Interviewer: The target is a bacterial DUF559 domain-containing protein, with this sequence: MIHALLDATQVLGTVEIDGATHEVCAEAVANHDRHTNLLTISLRAFIRSEKQDHIGEMTTPSWIPQPQTVTEHVEAGEAHEMANEVFATWRRKVYGLIPH

The starting minibinder is: PSEEERRRAREIAEEMRRLLEEYRELKRRGASEEELERVRRRLREVARRVPPGAGRPLRRVKLIVVTAIATNASEEELEEALREIEGLILEMDQ

This is the structural model for those sequences.
Amino acid sequence: MIHALLDATQVLGTVEIDGATHEVCAEAVANHDRHTNLLTISLRAFIRSEKQDHIGEMTTPSWIPQPQTVTEHVEAGEAHEMANEVFATWRRKVYGLIPH
Amino acid sequence: PSEEERRRAREIAEEMRRLLEEYRELKRRGASEEELERVRRRLREVARRVPPGAGRPLRRVKLIVVTAIATNASEEELEEALREIEGLILEMDQ
């Protein structure tokens, strides 16, 4: 019934925070319900420590965009392309916000 | 595709263009989220009229519109989207 189309995270770049390097990541989770033809896409951005030696809660920088969740009516034959294009656009948006 | 199918495709694309232009104007004015959501709903409704197997220009217009809504496109991003849509509509006339 519900078909998972996308569950992906990509590292877009790095930033230094308090002398430590962090990865800037974009994520998309997309599902399609073949009965309703509803495509649901959840988009978010976050940072994470590049080193796995440190586990802890991180304060989200203000330039990280707010998560987005949208539902669109999309036929099954178009749903994968739609999800991929939305994620590609999201990645470009997040990448453009990374401080230099 | 027949002449009638081409005309129908152009009409659907023109309606999406007009609504997306309204959406951009609302963003420029700082309209409420409620007003923006009303236009988003109208855009979704029109995009659903794109038939299965539509030609590439109309499919591309739908993709641009849905992507702009889904990513909360800025006024500048909407201007670029509208320019691309105008080119695609001209392509439909050929």

Designer: Every structure and change in binding discussed here is a computed prediction, not a measurement.

Interviewer: The first variant is I69L/L90E. The binder's Ile69, in helix 3, grazes the target's Val70 and Glu72, while Leu90, in helix 4, makes no consistent contact. Does the pair hurt binding?

Designer: No, it is predicted to help, and this becomes the running best. Leu69 only brushes target Val70, and Glu90 has no steady partner. The contacts don't explain the gain, and neither substitution can take the credit alone.

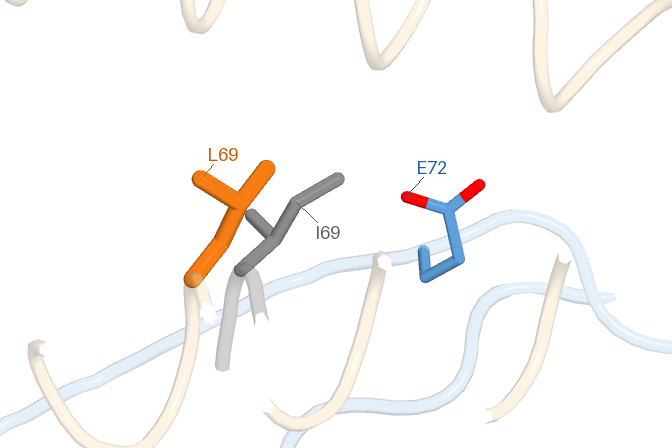
I69L near target Glu72, with the old side chain in gray, the new one in orange and target residues in blue. Here and below, any dashes link polar atoms that lie close in one sampled model; the text counts only contacts that most of the models share.

Interviewer: The binder's loop residue Pro52 rests on target Glu75. In helix 3, Arg59 pairs with target Glu78, Lys62 lies against target Glu72 and hydrogen-bonds to the His73 backbone, and Thr67 meets target Val86 and Thr89. Would you expect P52N/R59K/K62D/T67L to help engagement?

Designer: No, it should hinder engagement severely. The binder has no reliable placement. Aspartate at 62 may be repelled by the nearby glutamates, but any of the four could contribute.

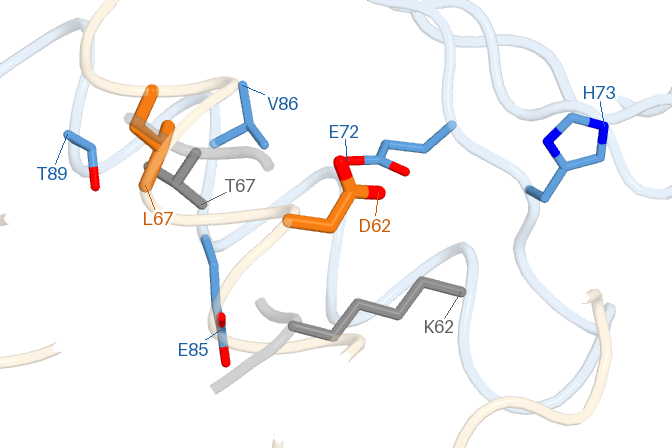
T67L and K62D with target Glu72, His73, Glu85, Val86 and Thr89.

Interviewer: Arg48, in the binder's helix 2, leans on target His73. Which way does affinity move with R48K?

Designer: Predicted affinity stays about level, so Arg48 remains. Lysine keeps the histidine contact, suggesting that either long, positive side chain serves.

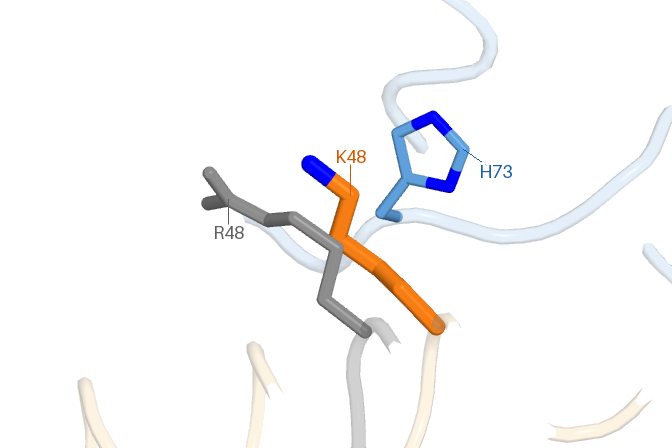
R48K beside target His73.

Interviewer: K62I/A70T replaces the binder's Lys62, beside target Glu72 and His73, and its Ala70, which sits in helix 3 against target Val70 and Val86. In short, what is the expected effect?

Designer: It is expected to diminish binding greatly, and no dependable bound arrangement emerges. Isoleucine cannot make lysine's hydrogen bond, and threonine may crowd the valines, though this variant cannot separate those effects.

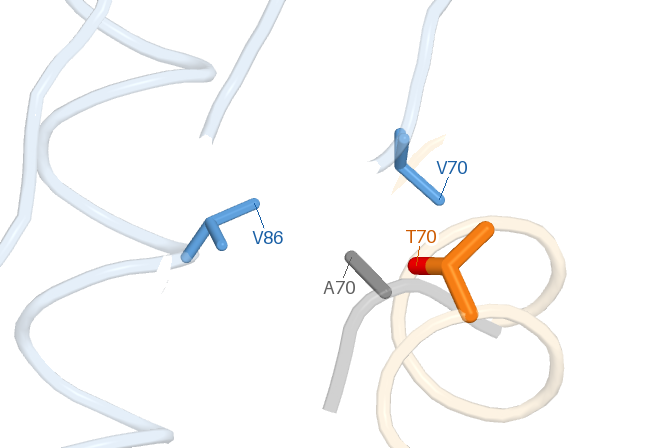
A70T, overlaid on the earlier design's pose, with target Val70 and Val86.

Interviewer: Take that same Lys62, with its bond to the target's His73 backbone. If K62R were the only difference from the running best, would binding remain the same?

Designer: Yes, predicted binding is about the same, and lysine stays. Arginine trades the old contacts for a salt bridge to target Glu78, apparently an even exchange.

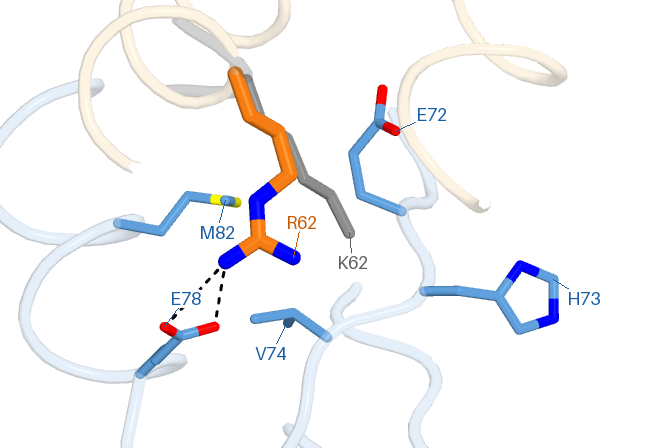
K62R among target Glu72, His73, Val74, Glu78 and Met82.

Interviewer: The binder's Pro52 touches target Glu75, and its Val66, in helix 3, touches target Glu72 and Met82. Its loop residue Asn72 makes a backbone hydrogen bond to target Lys93, which also pairs with Glu77 in binder helix 4. Does P52V/V66I/N72S/E77D hurt binding?

Designer: Yes, the predicted loss is large, with no trustworthy pose. The shorter aspartate might reach Lys93 poorly, or the loops might change shape, but no single substitution can be blamed.

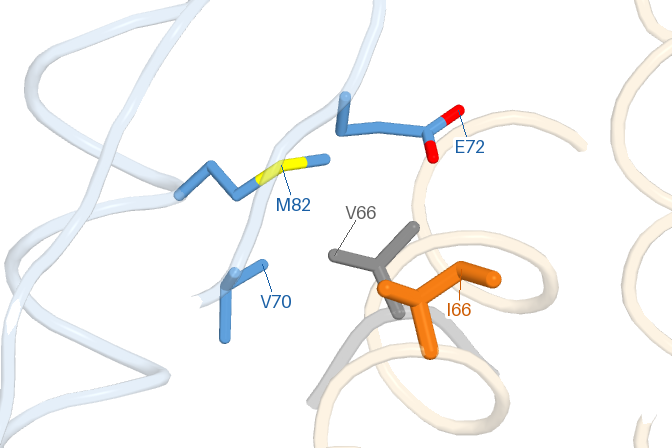
V66I with target Val70, Glu72 and Met82.

Interviewer: The binder's Asn72 bonds to target Lys93 through the backbone. Would you expect N72G to help engagement?

Designer: No, it should hinder engagement. The hydrogen bond survives, so the contacts don't account for the loss. Glycine's flexibility may loosen the loop.

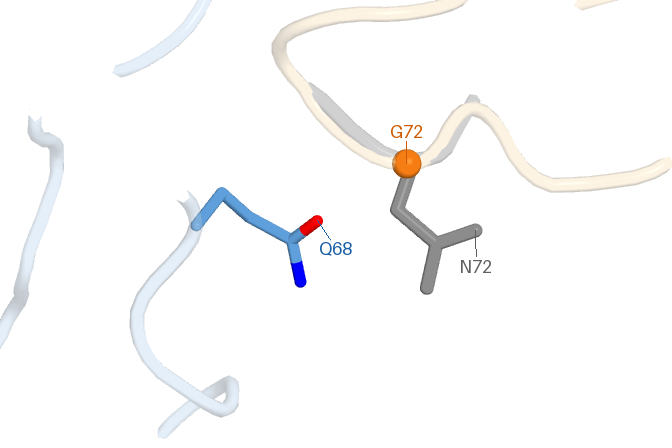
N72G near target Gln68.

Interviewer: In binder helix 3, Leu63 lies against target Met82 and Glu85, and Ala70 against target Val70 and Val86. Where does affinity go with L63P/A70F?

Designer: Steeply downward in the prediction, and the binder cannot be placed with confidence. Proline tends to disrupt helices, and phenylalanine may be too large for alanine's space. Either could be responsible.

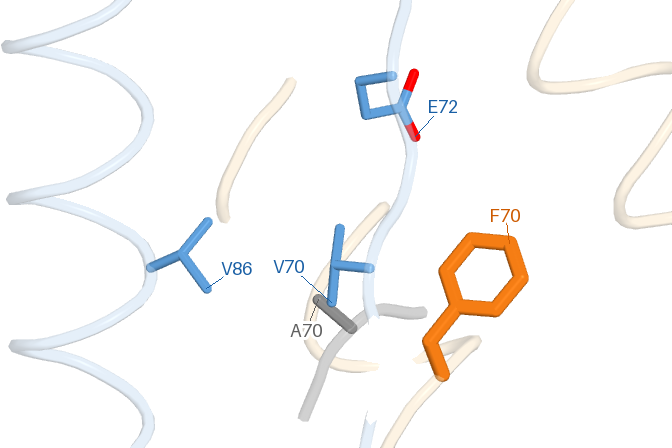
A70F with target Val70, Glu72 and Val86.

Interviewer: What is the expected effect of A70L alone, at that same spot against the target's two valines?

Designer: Much weaker binding is expected, again without a clear pose. Here position 70 is isolated. Leucine suits valines chemically, so size is the likely problem, consistent with the threonine and phenylalanine variants.

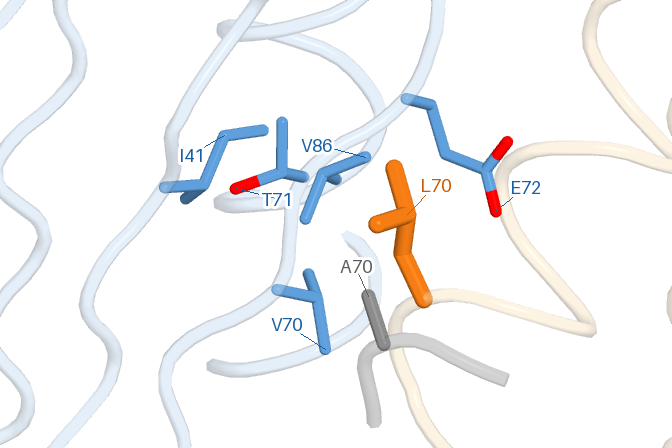
A70L among target Ile41, Val70, Thr71, Glu72 and Val86.

Interviewer: Return to the binder's Leu63, on target Met82 and Glu85. With L63K as the only difference, would binding stay the same?

Designer: No, it is predicted to increase, and L63K joins the running best. Lysine retains both contacts and also reaches target Glu81, forming a salt bridge. Its hydrocarbon stem probably stands in for leucine while its charged tip suits the acidic surroundings.

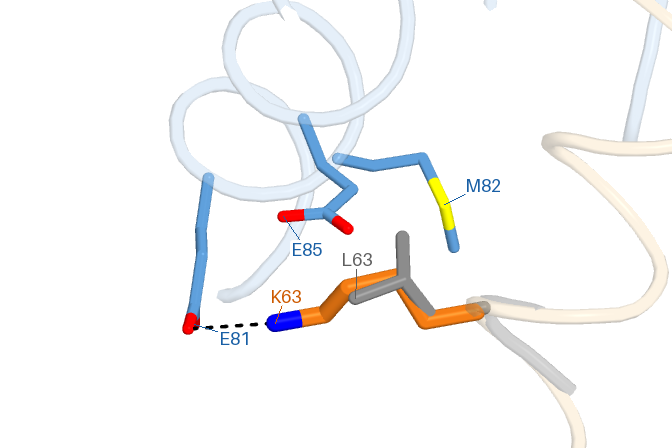
L63K with target Glu81, Met82 and Glu85.

Interviewer: The binder's Glu77 forms a salt bridge with target Lys93. Does E77Q hurt binding?

Designer: Yes, modelled binding falls sharply. Gln77 only skims target Thr89 and Lys93. Binder Arg59 also loses its bridge to target Glu78, although binder Thr67 and Thr71 gain contacts. Since glutamine is close to glutamate in size, the negative charge seems to be what matters.

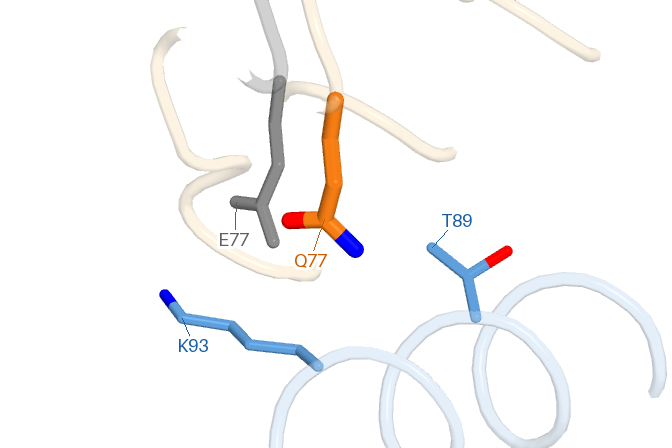
E77Q near target Thr89 and Lys93.

Interviewer: The binder's Val66 rests on target Glu72 and Met82. Would you expect V66I by itself to help?

Designer: Yes, it should help, and it is carried forward. Isoleucine touches the same residues, perhaps filling the space better, though binder Ala70 loses touch with target Val70. V66I also appears in the unfavorable P52V/V66I/N72S/E77D variant, so a group can hide a useful member.

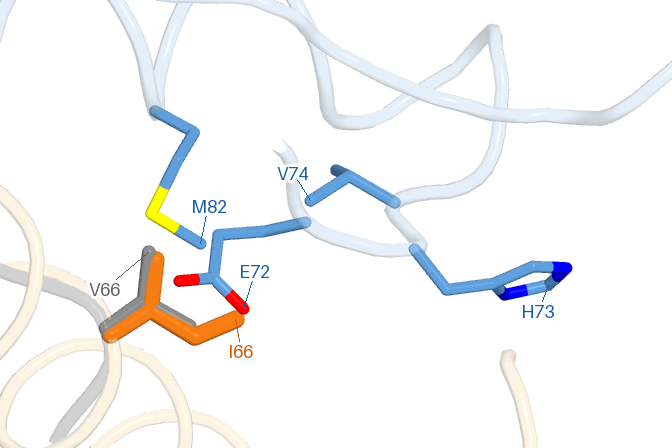
V66I among target Glu72, His73, Val74 and Met82.

Interviewer: Arg44, in binder helix 2, lies along target Glu72 and forms a salt bridge with it. Which direction does affinity move with R44I?

Designer: It is predicted to move far downward. Isoleucine still touches Glu72 but offers its carboxylate no polar partner, which probably explains the loss.

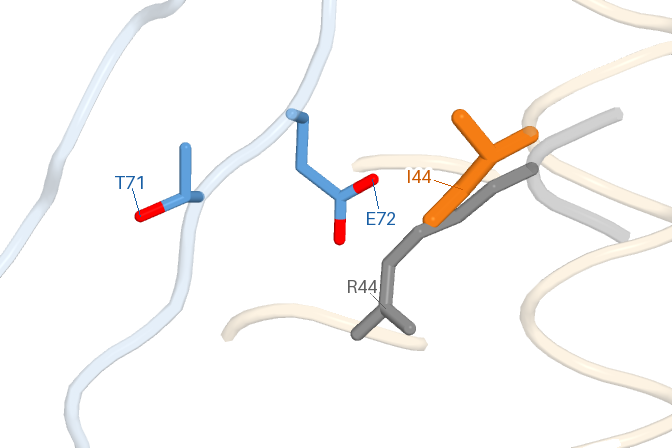
R44I beside target Thr71 and Glu72.

Interviewer: In the running best, Val46 in helix 2 and Arg59 have no steady target partner, Pro52 touches target Glu75, and Thr67 touches target Val86 and Thr89. What effect do you expect from V46A/P52A/R59K/T67A?

Designer: It is expected to enhance binding, and all four enter the running best. Ala46 remains off the interface, Ala52 and Lys59 graze target Glu78, and Ala67 keeps threonine's contacts. Binder Lys62 gains a bridge to target Glu78 and contact with Met82, while binder Asn72 leaves target Gln68. Smaller side chains may let helix 3 settle differently, but the credit belongs to the set.

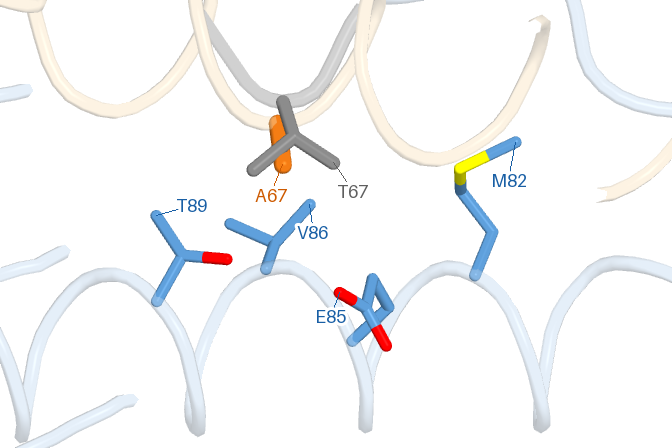
T67A with target Met82, Glu85, Val86 and Thr89.

Interviewer: A52P/K59R/A67T/L69I restores four starting residues. The binder's Ala52 and Lys59 brush target Glu78, Ala67 meets target Val86 and Thr89, and Leu69 brushes target Glu72. Would binding remain the same?

Designer: No, predicted binding decreases, so the running best stands. Pro52 regains target Glu75 and the other three contact much the same residues, but binder Lys62 loses target Met82, and binder Glu77 no longer lies against target Lys93. Some of the replaced residues evidently help, though which ones is unresolved.

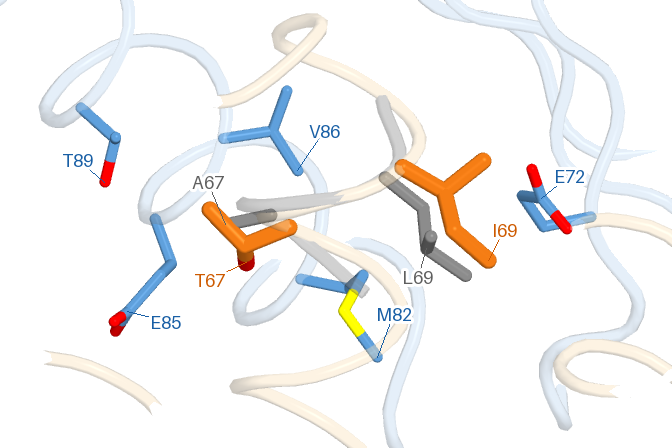
A67T and L69I with target Glu72, Met82, Glu85, Val86 and Thr89.

Interviewer: The binder's Arg44 pairs with target Glu72, and Thr71, at the end of binder helix 3, sits against target Thr89 and Trp90. Does R44H/T71W hurt binding?

Designer: Yes, it is predicted to hurt badly, leaving the pose uncertain. Histidine may fall short of Glu72, and tryptophan may be too bulky, but their effects aren't separated.

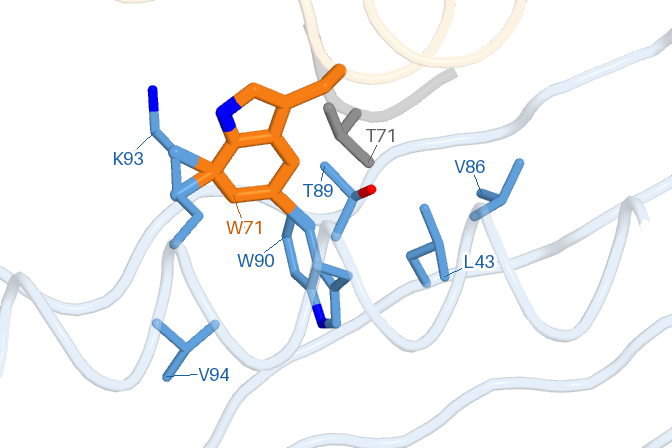
T71W among target Leu43, Val86, Thr89, Trp90, Lys93 and Val94.

Interviewer: R44Q changes only that arginine bridging to target Glu72. Would you expect it to help engagement?

Designer: No, modelled engagement seems unaffected, and Arg44 stays. Glutamine lies against Glu72 and hydrogen-bonds to it, while binder Ala70 and Asn72 regain target Val70 and Gln68, respectively. Set beside R44I, this suggests Glu72 needs a polar partner, though not necessarily a charged one.

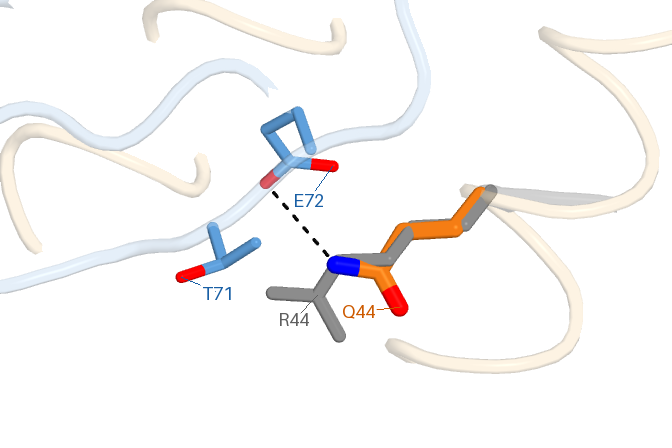
R44Q beside target Thr71 and Glu72.

Interviewer: Which design is best overall?

Designer: The one carrying V46A/P52A/R59K/L63K/V66I/T67A/I69L/L90E. It is predicted to bind far better than the start, with a confidently modelled interface. Its sequence is: PSEEERRRAREIAEEMRRLLEEYRELKRRGASEEELERVRRRLREAARRVPAGAGRPLKRVKKIVIAALATNASEEELEEALREIEGLIEEMDQ

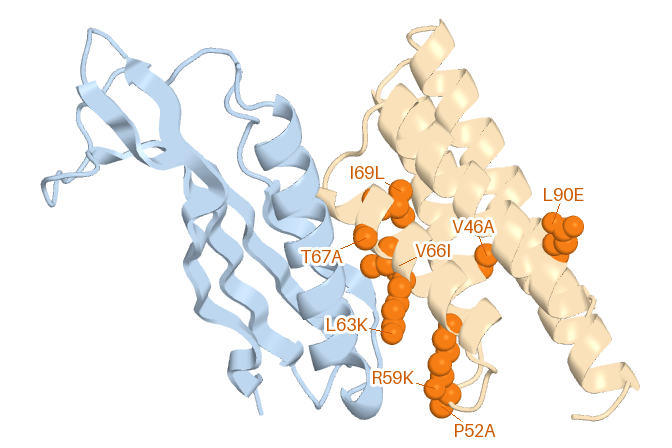
The final complex, with the target in pale blue, the binder in pale orange and side chains that differ from the start as orange spheres.

Interviewer: What does this target want from a binder?

Designer: The predictions favor a helix 3 that brings positive side chains to the target's glutamates: binder Arg60 to Glu85, Lys62 to Glu78 and Lys63 to Glu81. The same helix supplies close packing, with Ile66 on target Met82, small alanines at 67 and 70 on target Val86, and Thr71 on target Thr89 and Trp90.

On either side of that helix, they favor arginine or glutamine at binder position 44 for target Glu72, arginine or lysine at 48 for target His73, and glutamate at 77 for target Lys93. They argue against bulk at 70, a purely hydrophobic residue at 44, glycine at 72 and losing the charge at 77. Aspartate or isoleucine at 62, proline at 63 and tryptophan at 71 also look risky, though each appears only alongside other substitutions.